Q: The target is S-adenosylmethionine tRNA ribosyltransferase from Burkholderiales, and the binder is a 123-residue nanobody.

Target sequence: MTPGRKPGAQPVADSTIEECLFGLLAQRCEGATVCPSDVARALVADADRWRALMPQVRQVAQRLAQDKRLRVTRKGVPVDATSRGGPIRLGRPDKS

Starting design: QVQLVESGGALVQPGGSLRLSCAASGFTVRYVVMRWYRQAPGKEREWVAGIGAIVGGTSYEDSVKGRFTISRDDARNTVYLQMNSLKPEDTAVYYCAADVLGRGRNPRLPSYWGQGTQVTVSS

Backbone model:
Amino acid sequence: MTPGRKPGAQPVADSTIEECLFGLLAQRCEGATVCPSDVARALVADADRWRALMPQVRQVAQRLAQDKRLRVTRKGVPVDATSRGGPIRLGRPDKS
Amino acid sequence: QVQLVESGGALVQPGGSLRLSCAASGFTVRYVVMRWYRQAPGKEREWVAGIGAIVGGTSYEDSVKGRFTISRDDARNTVYLQMNSLKPEDTAVYYCAADVLGRGRNPRLPSYWGQGTQVTVSS
């Protein structure tokens, strides 16, 4: 049984997060990055509720990084997207 | 060159309907949260409705729920606000807004606004 869910929770599919992430990157010049909050804020119409999506965004980012489809960095160094330690950046993978 | 151009504002009688359009250029509306705001004379600009990226989940200010519908046409890169059962208190300049995020390293881009379109609901 699922615990009671508060009104306004946004059940978002992982594929939707992935599409949004790559859509945001595609609108940027090569080498540009976005942060997980950029993805969450784009997906959630209610400006006060996007933070609840952040753990899922980071999990999707980590899976994409494991598949070599995304580069995840903190201060320029590759990191696990779900690790603690401050803000991360999401970018296109290296061409090699 | 992000641009937002609203259109469709008009004078309409109470109970009438109107559809506003917001044509966007310089970005793809599918990947950006899009919002409508309105500003009545002498009042602060207030949020009316929003539509999220991709799936397009919607949210509305309480006074317009059930009367207004936000929608998006990705092929035309355009957002709409369908306004039904209009009341005199809906009289305002309506603005389309986009929060075009993710440009450059960790700086946030400013919100972009259209020029506004006047909606007047009067007998």

How does the starting design sit?

A: All structures and outcomes here come from computation, not experiment. Numbering is sequential along each chain rather than by an antibody scheme, and residues are the binder's unless marked as the target's.

In CDR1, the T28 backbone hydrogen-bonds to target Q27, R30 forms a salt bridge with target E19, Y31 lies on target G23, and R35 bonds to the backbone of target A45. In CDR2, A53 pairs backbones with target A42, while I54 nestles against the target's helices. CDR3 reaches target R28 and D38.

Q: The first trial combines A53M, G102S and G104D. A53 rests on target A42, and both glycine backbones bond to target R28. Worth it?

A: Probably not; binding is predicted to fall sharply, and no reliable pose emerges. Methionine may crowd the backbone pairing, or CDR3 may need its flexible glycines, but the effects can't be separated. The starting design remains the parent, the best so far, on which the next trial builds.

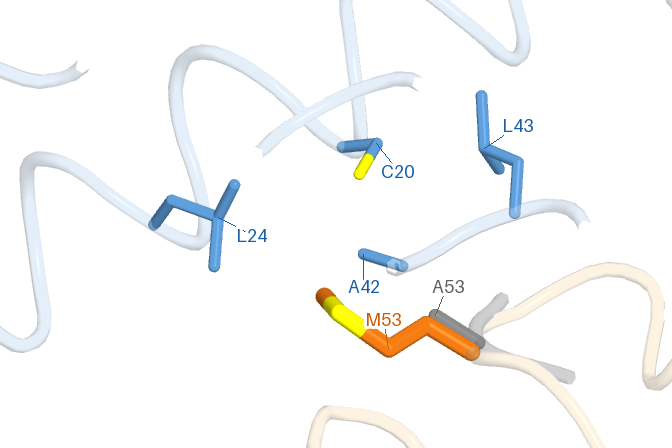
A53M with target C20, L24, A42 and L43, showing the old side chain in gray, the new one in orange and target residues in blue. The close-ups each come from a single predicted structure, whose polar contacts are dashed; the text counts only contacts that most of the models share.

Q: I54 touches target T16, E19, C20 and L43. Is I54H a gain, a loss or neutral?

A: A large predicted loss, so the parent stays. The binder can't be placed with confidence. A flat, polar imidazole probably suits this partly hydrophobic patch much less than an aliphatic side chain does.

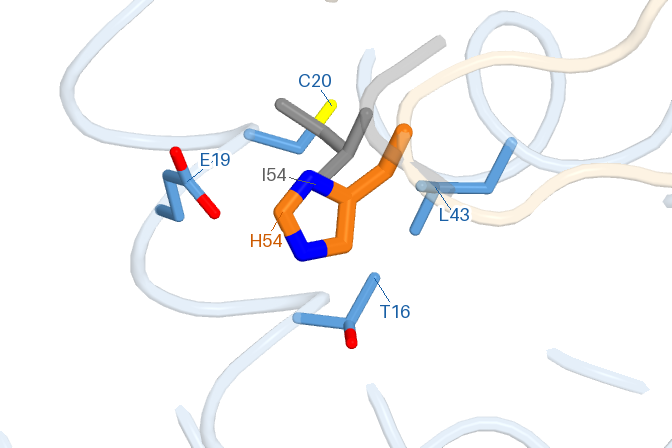
I54H with target T16, E19, C20 and L43.

Q: Y31 covers target G23, and R35 meets target A45 and A47. How do Y31T and R35E affect recognition?

A: Recognition is expected to suffer badly, with no dependable pose, and neither is kept. Threonine covers less surface than tyrosine, and glutamate can't donate a hydrogen bond to a backbone carbonyl. Either could be responsible.

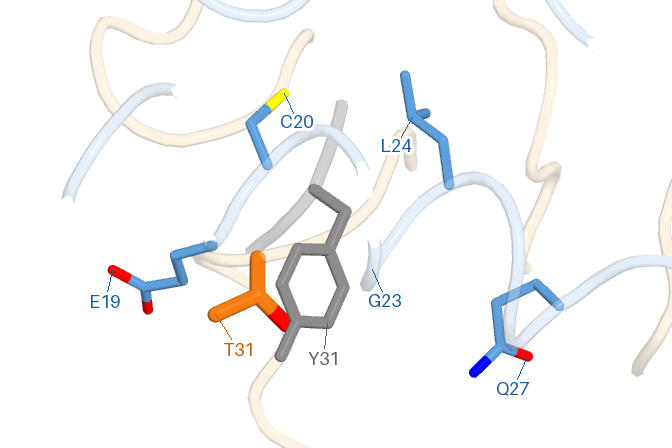
Y31T with target E19, C20, G23, L24 and Q27.

Q: D99, in CDR3, only grazes target R41. Is D99P worth making?

A: Probably, yes. A gain in binding is predicted, and this becomes the parent. P99 has no lasting target contact, but V33 gains a backbone-to-backbone hydrogen bond with target A42. The benefit seems indirect, perhaps because proline's ring restricts the loop to a useful shape.

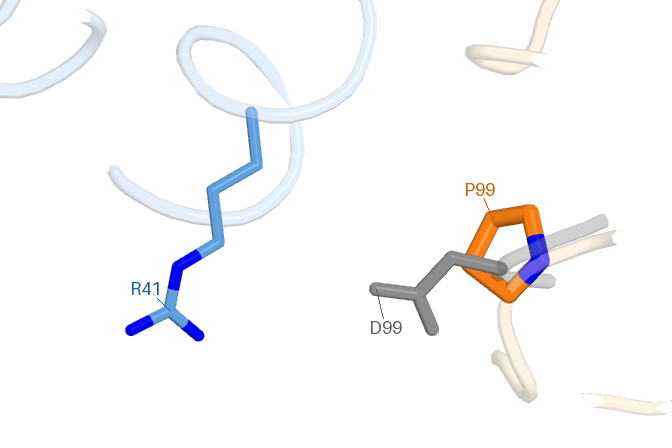
D99P with target R41.

Q: F27 brushes target Q27, G50 brushes target A45, and L101 now just reaches target L24 and R28. How would you label F27L, G50R and L101F together?

A: A predicted loss, so they are dropped. L27 stays marginal, R50 contacts target A45 and bonds to its backbone, and F101 lies against target L24, R28 and D38. However, V33 loses its new bond and S59 leaves target A45 and D46. The bulkier residues may displace more than they contribute.

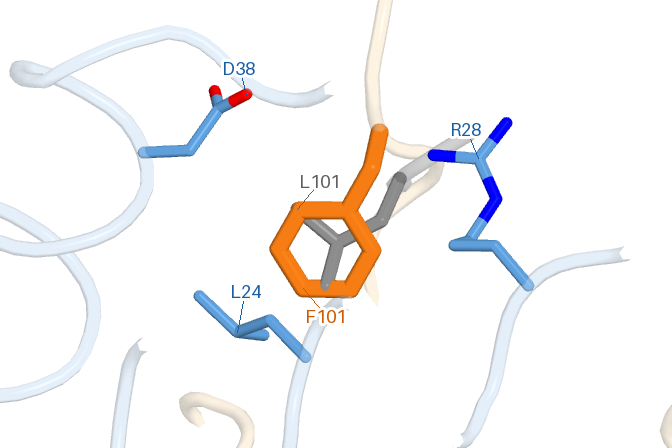
L101F with target L24, R28 and D38.

Q: What happens to recognition with I54V, S59K and G102N? I54 fills its helical patch, S59 rests on target A45 and D46, and G102 now skims target R28.

A: It is predicted to improve, and all three enter the parent. Each new residue keeps its predecessor's contacts, while the L101 backbone gains a bond to target R28. The contacts don't reveal which mutation helps, though valine preserves the aliphatic character that histidine lacks.

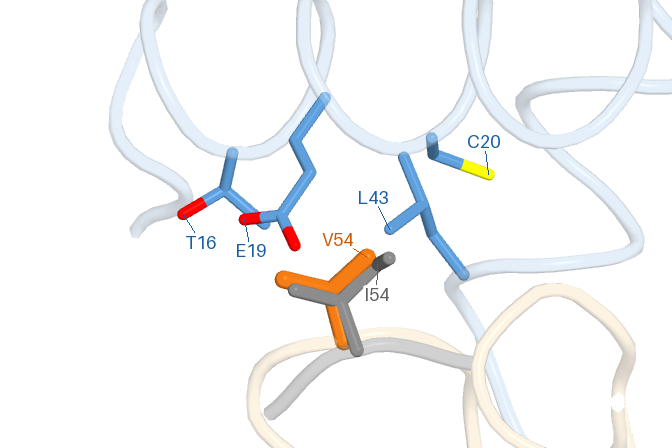
I54V with target T16, E19, C20 and L43.

Q: Y31 now lies on target E19 and G23, and N102 hardly reaches target R28. Are Y31S and N102Q worthwhile?

A: Probably not; a steep drop in binding is predicted, and the parent stands. S31 still touches target G23 and bonds to target Q27, but Q102 finds no stable partner. The backbone bonds from T28 to target Q27 and from L101 to target R28 disappear. A small polar residue may be a poor substitute for a broad ring, although N102Q could contribute.

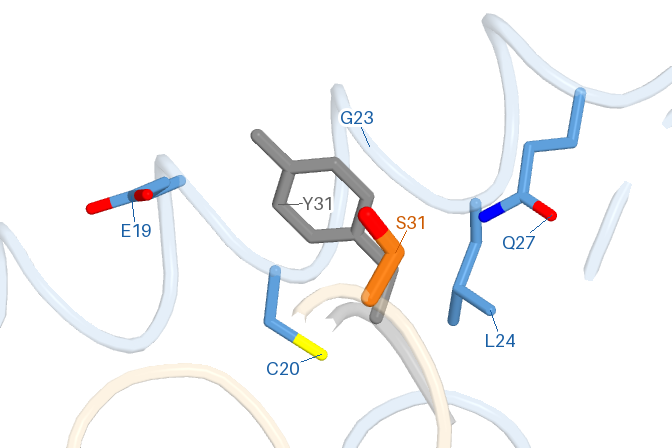
Y31S with target E19, C20, G23, L24 and Q27.

Q: V33 sits on target A42, and G52 lightly contacts target A42, L43 and A45. Gain, loss or neutral for V33A with G52A?

A: A predicted gain, giving a new parent. A33 stays on target A42, and A52 fits against target L43 and V44. R35 adds bonds to the backbone of target V44 and D46, and Y31 reaches target L24, though A53 and V54 leave target L43 and K59 leaves target D46. Trimming one side chain while adding a methyl nearby may seat the binder better. CDR3 also engages the target differently in this model.

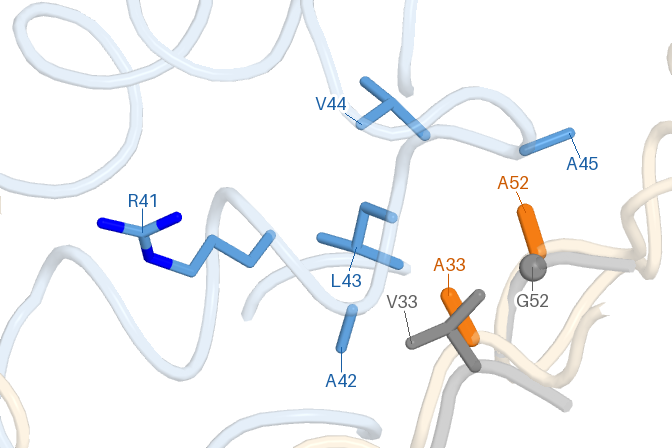
V33A and G52A with target R41, A42, L43, V44 and A45.

Q: Help me understand Y31H, R35E and G104A. Y31 covers target G23 and L24, R35 holds the target backbone from V44 to D46, and the G104 backbone now bonds to target S37 and R41.

A: Predicted recognition suffers greatly, so none carries forward. The pose shifts, H31 retains only target G23, E35 scarcely meets target A45, and A104 just skims target R28 and D38. Losing arginine's hydrogen-bond donors is a plausible cause, especially with an acid introduced near target D46, but it isn't isolated.

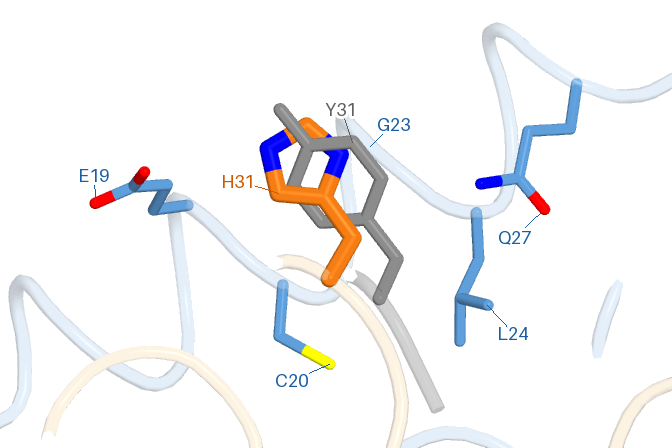
Y31H with target E19, C20, G23, L24 and Q27.

Q: K59 touches target A45 but sits near the like-charged target R49. V100 has no regular partner, and N102 now hydrogen-bonds to target T33, C35, D38 and R89. Are K59S, V100A and N102G worth it?

A: Probably not; binding is predicted to fall, and the parent is unchanged. S59 keeps target A45 and A100 remains uninvolved, but G102 makes only glancing contacts. L101 also leaves target D38, and G104 loses its bond to target S37. Removing the asparagine amide probably loosens CDR3, outweighing any relief of charge repulsion.

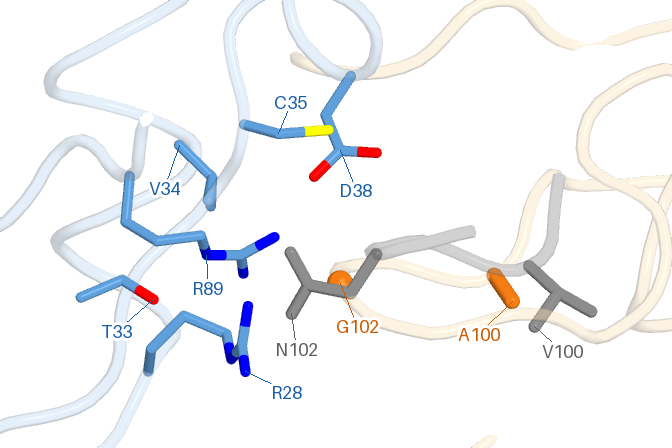
N102G and V100A with target R28, T33, V34, C35, D38 and R89.

Q: A53 lies against target A42, backbone bonded to backbone. What label does A53S get?

A: A large predicted loss, so alanine stays. Serine keeps those contacts and adds a bond to the backbone of target A42, while K59 gains a salt bridge with target D46. Yet Y31 leaves target L24, L101 leaves target D38, and N102 loses its bond to target T33. The hydroxyl may nudge the whole binder, though the contacts don't fully explain so large an effect.

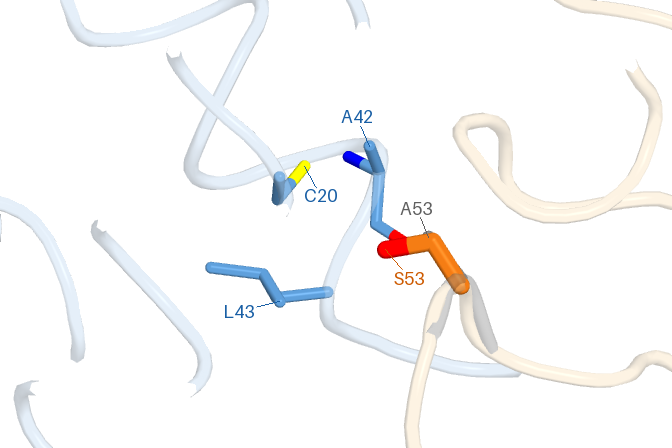
A53S with target C20, A42 and L43.

Q: R30 pairs with target E19, and A52 contacts target L43 and V44. How does recognition respond to R30H with A52G?

A: It is expected to suffer severely, and the parent is retained. H30 loses the salt bridge and G52 touches the target only faintly. Some contacts form around target R41 to L43, but CDR3 loses bonds to target C35 and S37. Histidine, shorter and mostly uncharged, probably can't replace arginine here, and the missing methyl may add to the cost.

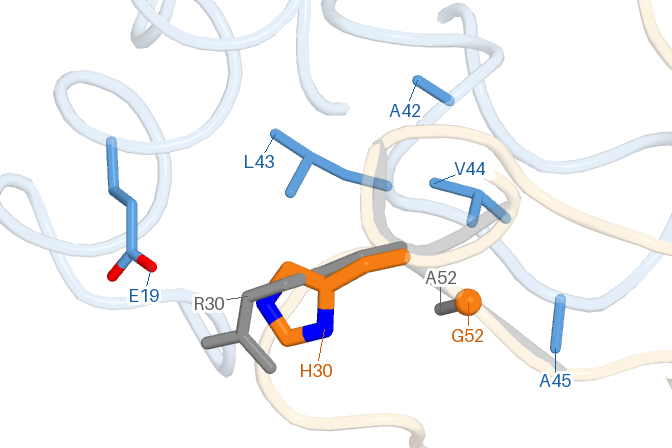
A52G and R30H with target E19, A42, L43, V44 and A45.

Q: Would A52G pay off alongside P99D? A52 has those same contacts, while P99 makes no consistent one.

A: Probably not; weaker binding is predicted, so neither reversion is kept. D99 forms a salt bridge with target R41, but G52 again makes little contact, Y31 leaves target L24, and R35 and framework W47 lose their hold on target D46. The new charge pair apparently can't make up for the methyl's fit, the proline's rigidity, or both.

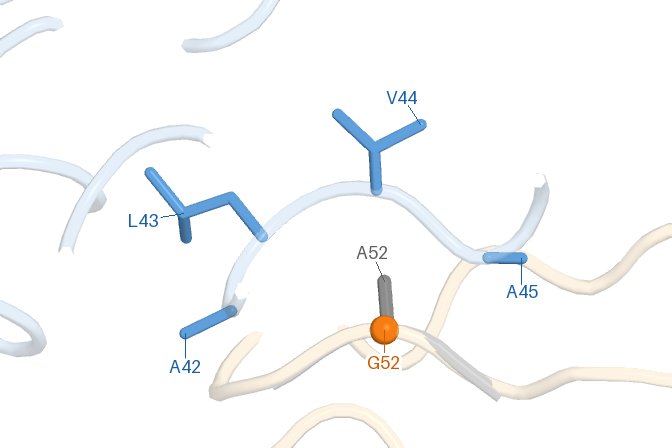
A52G with target A42, L43, V44 and A45.

Q: A33 rests on target A42, and A52 on target L43 and V44. Is A33F with A52M a gain, a loss or neutral?

A: A heavy predicted loss, and both alanines remain. F33 moves onto target A45, and M52 spans target L43 to A45, but R35 loses its bonds to the target backbone from V44 to D46. The added bulk probably holds that target loop away from the arginine.

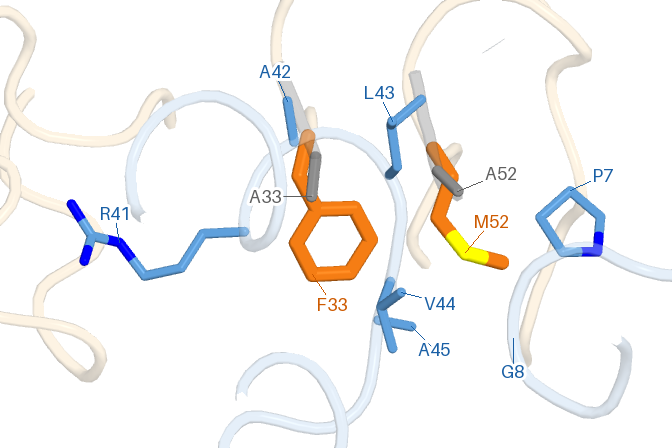
A52M and A33F with target P7, G8 and R41 through A45.

Q: V54 contacts target T16, E19 and C20, and L101 contacts target D38. R105 lies on target W50, with a backbone bond to target R51. What do V54Q, L101R and R105L do to recognition?

A: It is predicted to deteriorate sharply, and they are set aside. With no trustworthy pose, the cause is uncertain. A polar glutamine at position 54 may repeat histidine's problem, but either CDR3 mutation could also matter.

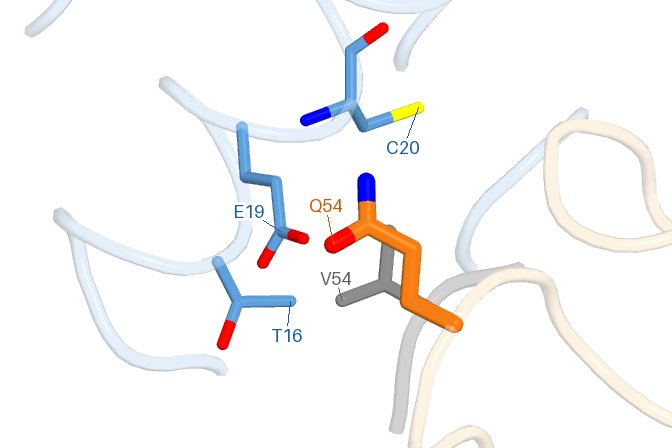
V54Q with target T16, E19 and C20.

Q: A33 touches target A42, and N102 bonds to target T33, C35, D38 and R89. Are A33Q and N102R worth a try?

A: Probably not; binding is expected to weaken, so the parent holds. Q33 bonds to the backbone of target R41 and V44 and touches target A45, but R35 loses its bonds to target V44 and A45. R102 merely grazes target R28. Glutamine may compete with R35, while arginine seems unable to reproduce the shorter asparagine's network.

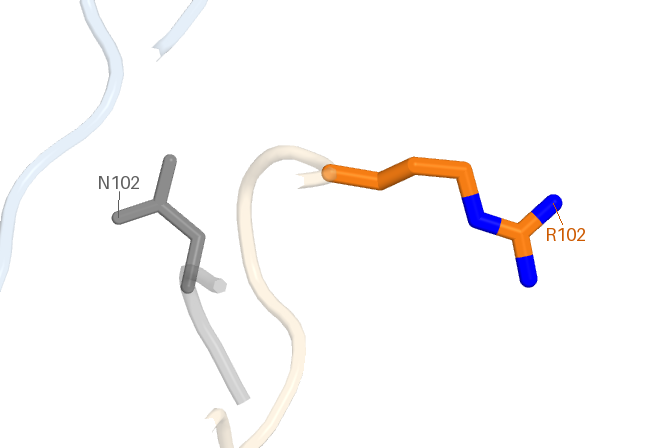
N102R, with the old binder laid onto the new pose and no target residue close enough to draw.

Q: R30 has its salt bridge to target E19, and Y31 covers target G23 and L24. How does recognition fare with R30Y and Y31H?

A: It is predicted to suffer greatly, and neither is adopted. Y30 touches and hydrogen-bonds to target E19 without pairing charges. H31 keeps target G23 and bonds to target Q27, but misses target L24. N102 also loses its bonds to target T33, C35 and D38, suggesting that CDR1 helps position CDR3.

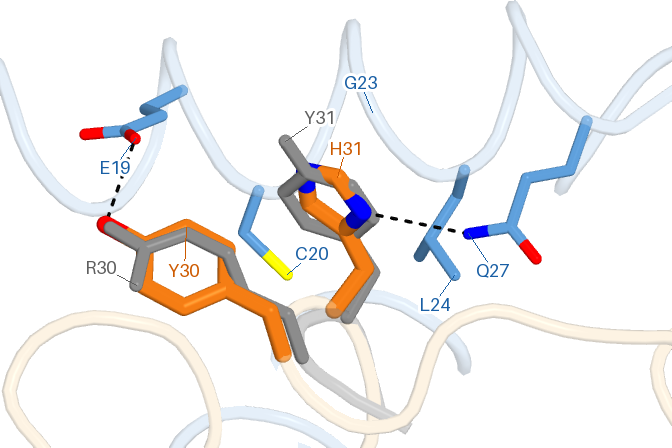
Y31H and R30Y with target E19, C20, G23, L24 and Q27.

Q: Which design is best overall?

A: The one carrying V33A, G52A, I54V, S59K, D99P and G102N. It is predicted to bind far better than the start, with a confidently modelled interface.

Final design: QVQLVESGGALVQPGGSLRLSCAASGFTVRYVAMRWYRQAPGKEREWVAGIAAVVGGTKYEDSVKGRFTISRDDARNTVYLQMNSLKPEDTAVYYCAAPVLNRGRNPRLPSYWGQGTQVTVSS

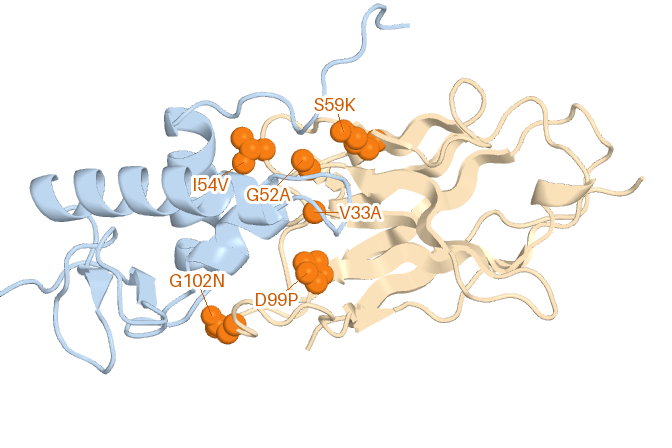
The whole final complex, with the target in pale blue, the binder in pale orange and side chains that differ from the start as orange spheres.

Q: What does this target want from a binder?

A: The predictions favor arginine at 30 to pair with target E19, tyrosine at 31 to cover target G23 and L24, and arginine at 35 to donate hydrogen bonds to the target backbone from V44 to D46. They favor alanines at 33, 52 and 53, where the chains approach closely, and an aliphatic residue such as valine at 54. In CDR3, they favor proline at 99, probably for shape, and asparagine at 102 for its hydrogen bonds, with the backbones of G104 to N106 adding more. Many of these preferences rest on combined mutations; those at 53, 54 and 99 have support from single ones.

They disfavor polar residues at 53 and 54, bulk at 33 and 52, glycine at 52, glutamate at 35 and smaller residues at 31. Above all, they discourage adding a local contact at the expense of the hydrogen bonds made by R35 and CDR3.